# Shaping a nanobody interface against a Bacillota cytoplasmic protein

The target is a cytoplasmic protein from Bacillota.

Target sequence: MSNKDIDLVKAKEHSAHNRQSLTTEQVCGCFFCQRIFDSKEIAWSDDDDTAMCPYCGIDAVIGESSGLPITKQFLRSMREYWFTESE

Starting nanobody, numbered sequentially along the chain: QVQLVETGGGLVQPGGSLRLSCTASGFLVSSYWMRWVRQAPGKGLEWLSGISPEKGYPTYADSVKGRFTISRDNAKNTLYLQMNSLQPDDTAVYFCAAKSPGSGYRYYSPFAADYWGQGTQVTVSS

Computed backbone of the complex, before any changes:
Amino acid sequence: MSNKDIDLVKAKEHSAHNRQSLTTEQVCGCFFCQRIFDSKEIAWSDDDDTAMCPYCGIDAVIGESSGLPITKQFLRSMREYWFTESE
Amino acid sequence: QVQLVETGGGLVQPGGSLRLSCTASGFLVSSYWMRWVRQAPGKGLEWLSGISPEKGYPTYADSVKGRFTISRDNAKNTLYLQMNSLQPDDTAVYFCAAKSPGSGYRYYSPFAADYWGQGTQVTVSS
């Protein structure tokens, strides 16, 4: 089975405009620095609807509400796909 | 008015160590997302490490974790990168970069920065 490029591309959609999906307390992860943390740690401003990682400041935060596995292995796969030179 | 100045680059043998410094003027390093980025010959930018404003949480790329250490000295308004176990593949121009948190935390790329230094060359060669 292949879930490679299509799954990782759709997964990134959950890292933007995600204030509403992350309001419920849940496990989150950053796929840039690969830390896993509680959604309560997210730094929000009132005029921003996209989560930023409290540790690295990158808008690469996904939460359990997305249905994605919030694991070190998955976050590493996302990091490799989105933040590694691949051209 | 604003300036970032990197120093500490040079020629070093494989296995050696260097400490890079980045001195800021015009803003406080403790109030910005501070980052180290490098560019090897013929390659794109590679983010290496960052340190968060205020609390100073360090983060590292997998390629340098365990060998490089980011730190800052707020009294000297200076960011550091201690580089150990250097190898030829570490040869690059090294830049420090600063990104303000802004009013909304809307700065979403490891390469987004308000200010960049001029870079300092690190060459690892026997």

Every structure here is computed, and every outcome comes from comparing predicted interfaces rather than from measurement.

## CDR1, CDR2 and the target loop around Y55

Step 1 changes S to T at position 52 in the binder's CDR2, where the serine grazes target Y55. The variant ranks worse than the start. It has no reliable placement on the target, so crowding by threonine's extra methyl group is only a possibility.

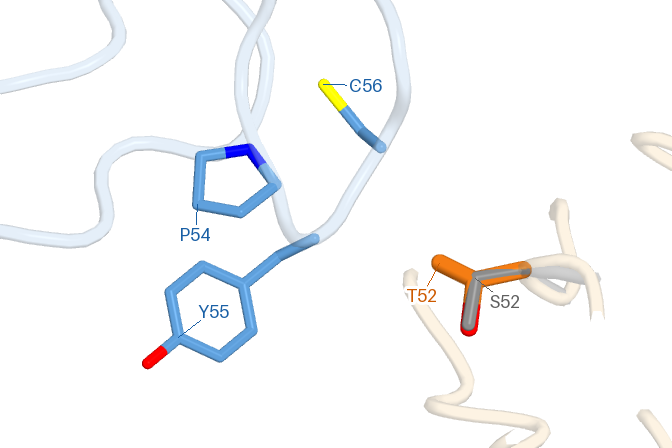
S to T at position 52, overlaid on the earlier pose, with the old side chain gray, the new one orange and target P54, Y55 and C56 blue. Dashes in these pictures mark polar contacts in a single prediction; only those that persist from model to model count as bonds in the text.

Step 2 changes W to L at position 33 in CDR1. The tryptophan lies against target Y55, C56 and G57. This design comes out behind in the prediction, and its binding mode is uncertain. Leucine is hydrophobic too, but probably cannot cover the loop as a broad, flat indole does.

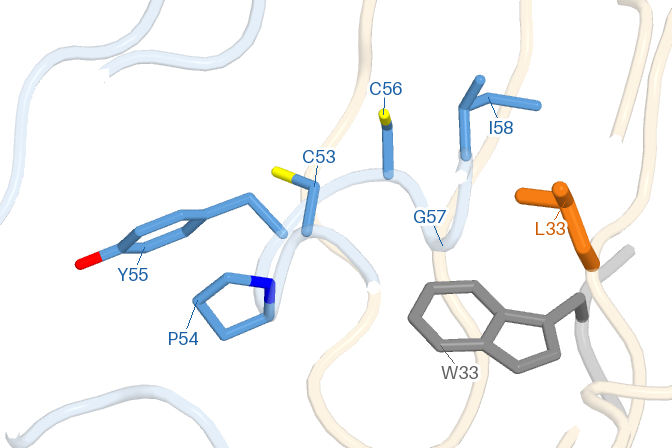
W to L at position 33, beside target residues C53 to I58.

Step 3 replaces the same ring over target Y55 to G57, with W to T at position 33. It also ranks worse, with no dependable pose. Both replacements are smaller and nonaromatic, which suggests that the ring's surface matters.

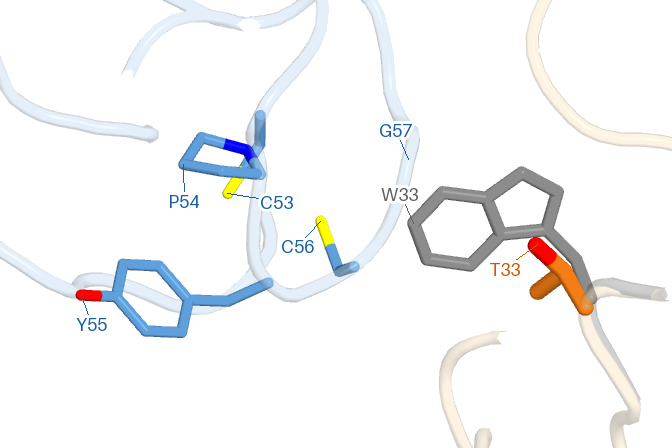
W to T at position 33, overlaid on the earlier pose beside target C53 to G57.

Step 4 changes Y to T at position 57, a CDR2 tyrosine that rests against target Y55. The prediction puts the variant behind and leaves its position unsettled. A short threonine presumably cannot replace the contact between two aromatic residues.

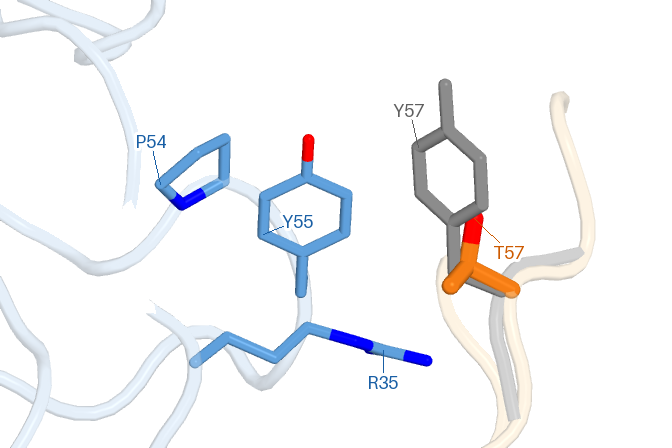
Y to T at position 57, overlaid on the earlier pose near target R35, P54 and Y55.

Step 5 makes the opposite exchange nearby, T to Y at position 59. This threonine sits against target C33, Y55 and C56. The result ranks worse, and no clear complex emerges. The space may be too tight for a ring.

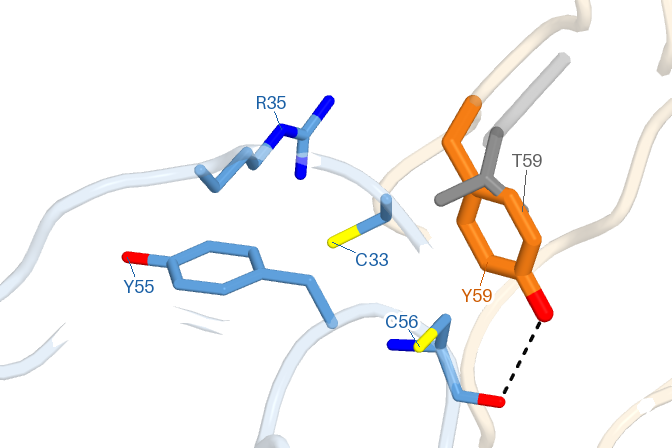
T to Y at position 59, with target C33, R35, Y55 and C56.

Step 6 combines S to L at position 52 with R to K at position 106. The serine brushes target Y55, while the CDR3 arginine has no consistent partner. The pair comes out behind. With two substitutions and no trustworthy pose, the cost cannot be assigned to either.

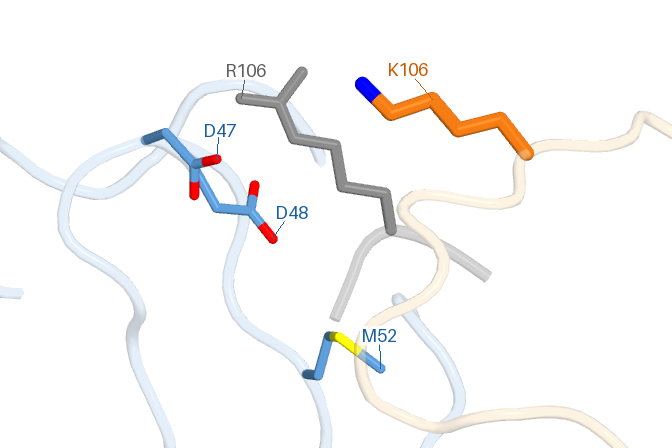
R to K at position 106, overlaid on the earlier pose near target D47, D48 and M52.

## CDR3, CDR2 and the target's aromatic residues

Step 7 pairs G to W at position 104 with P to R at position 110, both in CDR3. The glycine makes no lasting contact, whereas the proline meets target F32 and F83. This variant ranks worse, so the start remains the current lead. Its placement is uncertain. A charge may be unwelcome between phenylalanines, but the bulky tryptophan could also be responsible.

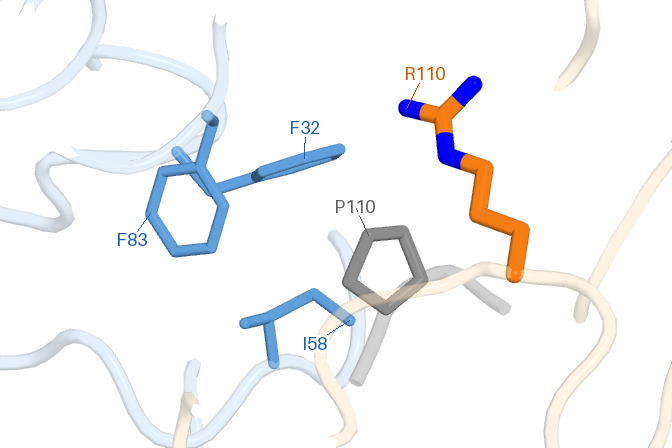
P to R at position 110, with target F32, I58 and F83.

Step 8 changes Y to L at position 108, where the CDR3 tyrosine leans on target D59. The design comes out ahead and becomes the current lead. Leucine nestles among target K12, F31, A60 and F83, and its backbone hydrogen bonds to target D59. It seems to fit a largely nonpolar hollow that the longer, rigid ring does not occupy.

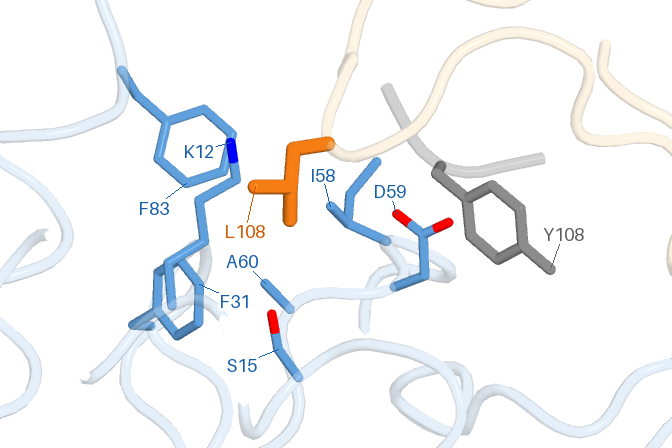
Y to L at position 108, with the old binder overlaid on the new pose near target K12, F31, D59, A60 and F83.

Step 9 returns to CDR2 with T to F at position 59, replacing the threonine that contacts target C33, Y55 and C56. It ranks far worse than the current lead and cannot be placed reliably. Tyrosine and phenylalanine both lose here, pointing to ring bulk as the likely problem.

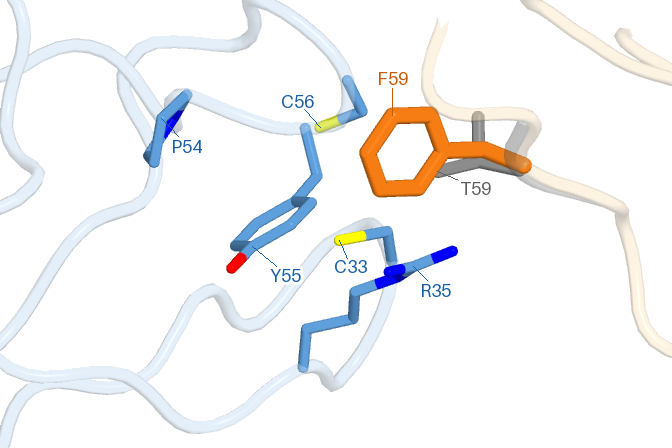
T to F at position 59, overlaid on the earlier pose near target C33, R35, Y55 and C56.

Step 10 changes G to K at position 102 and P to I at position 110. The glycine has no regular partner, and the proline touches target F32 and F83. The combination ranks better, and both substitutions join L108 in the current lead.

Isoleucine keeps both phenylalanine contacts and adds target I58, while the lysine makes no persistent contact. Binder T59 also gains a hydrogen bond to target R35, and binder L108 settles against target D59. Fuller hydrophobic packing is a plausible cause, although neither substitution is tested alone.

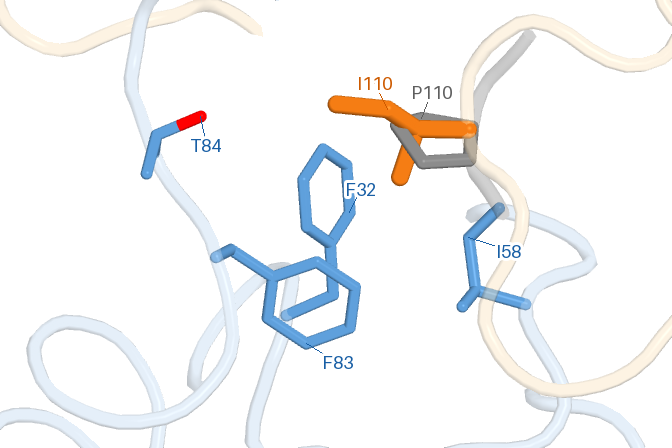
P to I at position 110, with target F32, I58, F83 and T84.

## CDR3 around target D59

Step 11 changes L to K at position 108. The leucine contacts target K12, F31, D59, A60 and F83. The prediction is about level, and the current lead keeps leucine. Lysine only skims target D59, but binder framework residues E46, A61 and D62 pick up contacts with target E85. These may offset the lost packing, so an even ranking need not mean an equivalent interface.

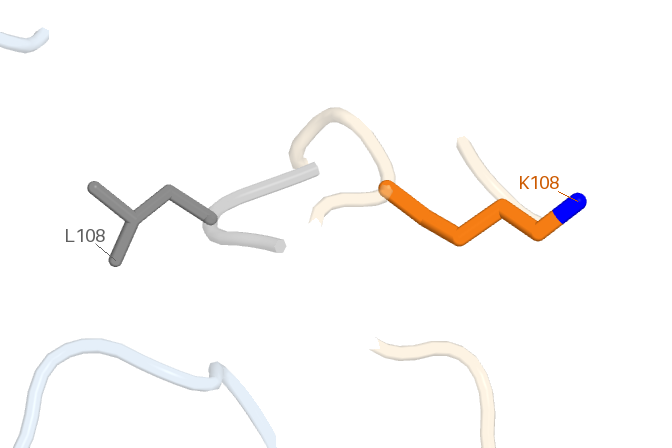
L to K at position 108, with the old binder overlaid on the new pose and no target residue near enough to draw.

Step 12 changes Y to R at position 107, whose tyrosine makes only glancing contact with target D59. This variant comes out ahead and is carried forward. Arginine forms a salt bridge with target D59, hydrogen bonds to target S15 and to the backbones of both residues, and lies against target A16 and D59. Elsewhere, binder T59 trades its hydrogen bond to target R35 for contact with target Y55. The gain probably comes from a long, positive side chain reaching an acidic site rich in hydrogen bond acceptors.

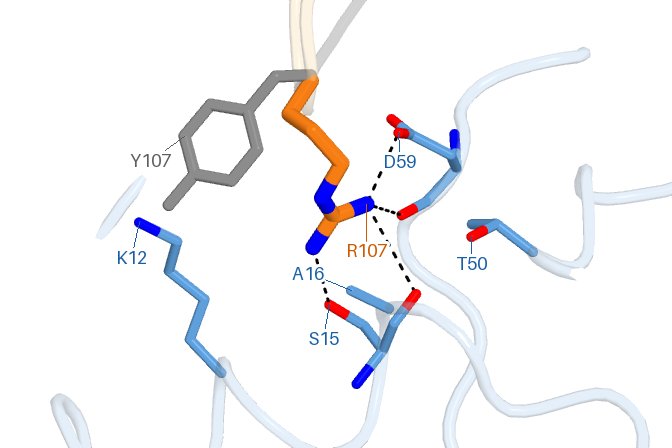
Y to R at position 107, with target K12, S15, A16, T50 and D59.

Step 13 changes L to V at position 108, shortening the side chain that fills the hollow by target F31, A60 and F83. The design falls far behind. Valine holds no stable contact, and binder R35 loses its hydrogen bond to the backbone of target C56, although new bonds form to target R35 and E87.

Valine may be too short, and its branching next to the backbone may disturb the loop. Lysine also gave up this packing, in an earlier lead and without penalty, so lost contacts alone do not explain the drop.

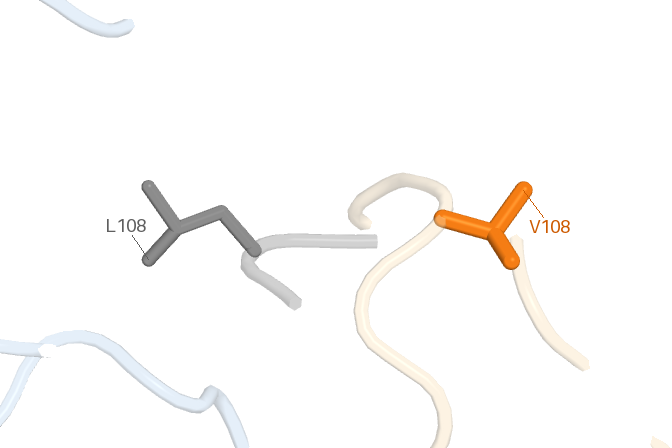
L to V at position 108, with the old binder overlaid on the new pose and no target residue within drawing range.

## Along the target loop from C56 to D59

Step 14 changes R to K at position 35 in the binder's CDR1, where arginine hydrogen bonds to the backbone of target C56. The two designs rank about the same, and arginine stays. Lysine loses that bond, but binder L45 and W47 gain backbone hydrogen bonds with target E87 and E85, and binder T59 bonds to target R35, possibly compensating.

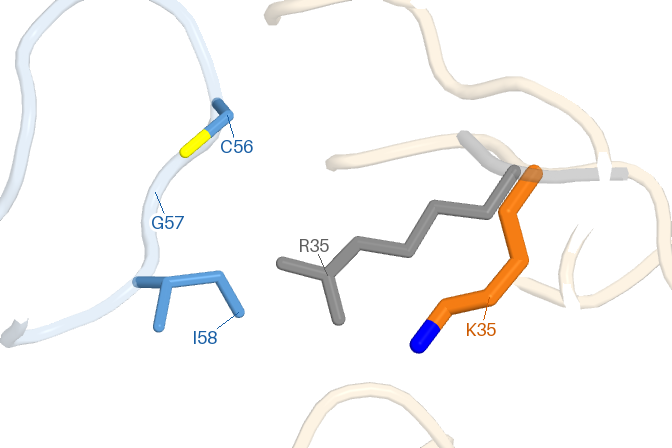
R to K at binder position 35, with target C56, G57 and I58.

Step 15 changes I to V at position 110, trimming the side chain that touches target F32, I58 and F83. The ranking is essentially unchanged, and isoleucine is retained. Valine keeps target F32 and I58 but loses F83, while binder W33 adds contact with target P54. A slightly smaller aliphatic residue appears sufficient here.

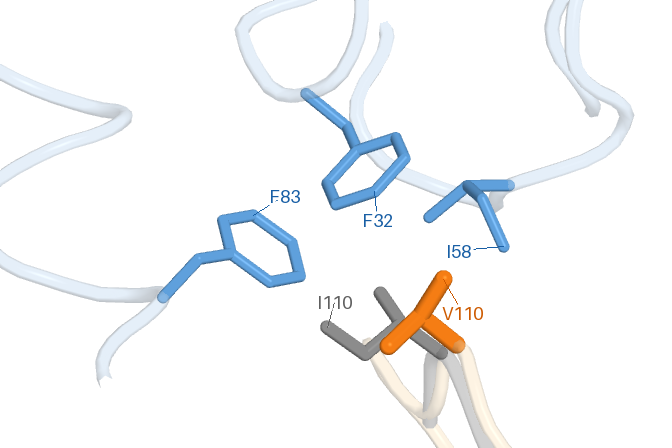
I to V at position 110, with target F32, I58 and F83.

Step 16 enlarges that same contact with target F32, I58 and F83, using I to Y at position 110. The variant ranks far worse. Tyrosine reaches both phenylalanines but misses target I58. Binder L108 loses target F31 and binder R35 loses target C56, despite new backbone bonds to target E85 and E87. The ring likely takes up too much room and displaces neighbouring contacts.

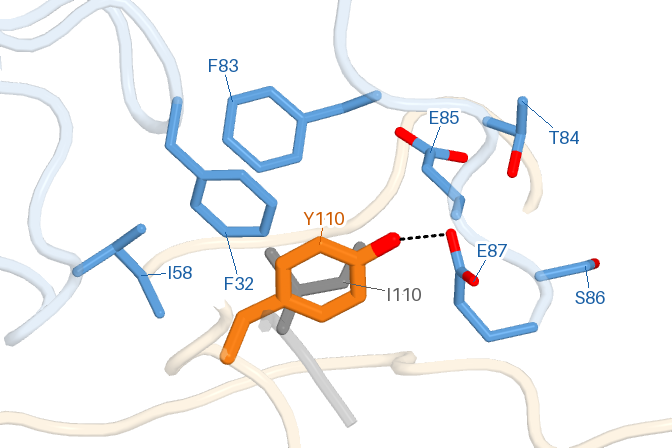
I to Y at position 110, with target F32, I58 and F83 to E87.

Step 17 changes R to K at position 107, where arginine engages target S15, A16 and D59. Lysine comes out behind in the prediction. It makes only a backbone hydrogen bond to target D59, and binder contacts with target M52, Y55 and C56 drop away while others appear at target R35 and E87. Charge alone seems insufficient, probably because arginine's flat guanidinium group can bond to several partners at once.

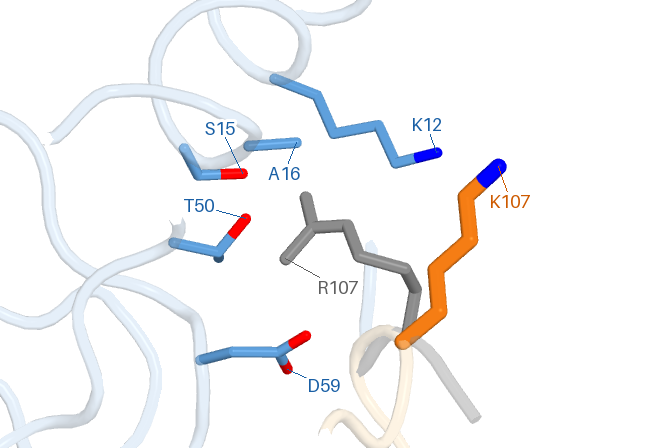
R to K at position 107, with target K12, S15, A16, T50 and D59.

## The interface as a whole

The best design is the lead from step 12, which ranks far better than the start. It carries G to K at position 102, Y to R at position 107, Y to L at position 108 and P to I at position 110.

Final sequence: QVQLVETGGGLVQPGGSLRLSCTASGFLVSSYWMRWVRQAPGKGLEWLSGISPEKGYPTYADSVKGRFTISRDNAKNTLYLQMNSLQPDDTAVYFCAAKSPKSGYRRLSIFAADYWGQGTQVTVSS

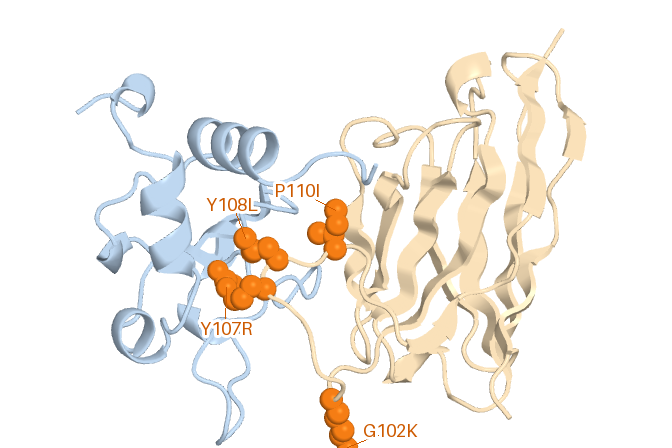
The final complex, with the target pale blue, the binder pale orange and side chains that differ from the start as orange spheres.

Against the target loop around Y55, the predictions favor a binder with aromatic W33 and Y57 beside small S52 and T59. In CDR3 they favor arginine at 107 for target S15 and D59, leucine at 108 for the hollow by target F31 and F83, and isoleucine or valine at 110 for target F32 and I58. Lysine is tolerated at binder positions 35 and 108 in the designs tested, with contacts shifting elsewhere, and the value of binder K102 is unresolved.

The predictions disfavor shrinking the binder's aromatics at 33 and 57, enlarging 52, or placing a ring at 59 or 110. They also disfavor lysine at 107 and valine at 108, conservative as those substitutions look.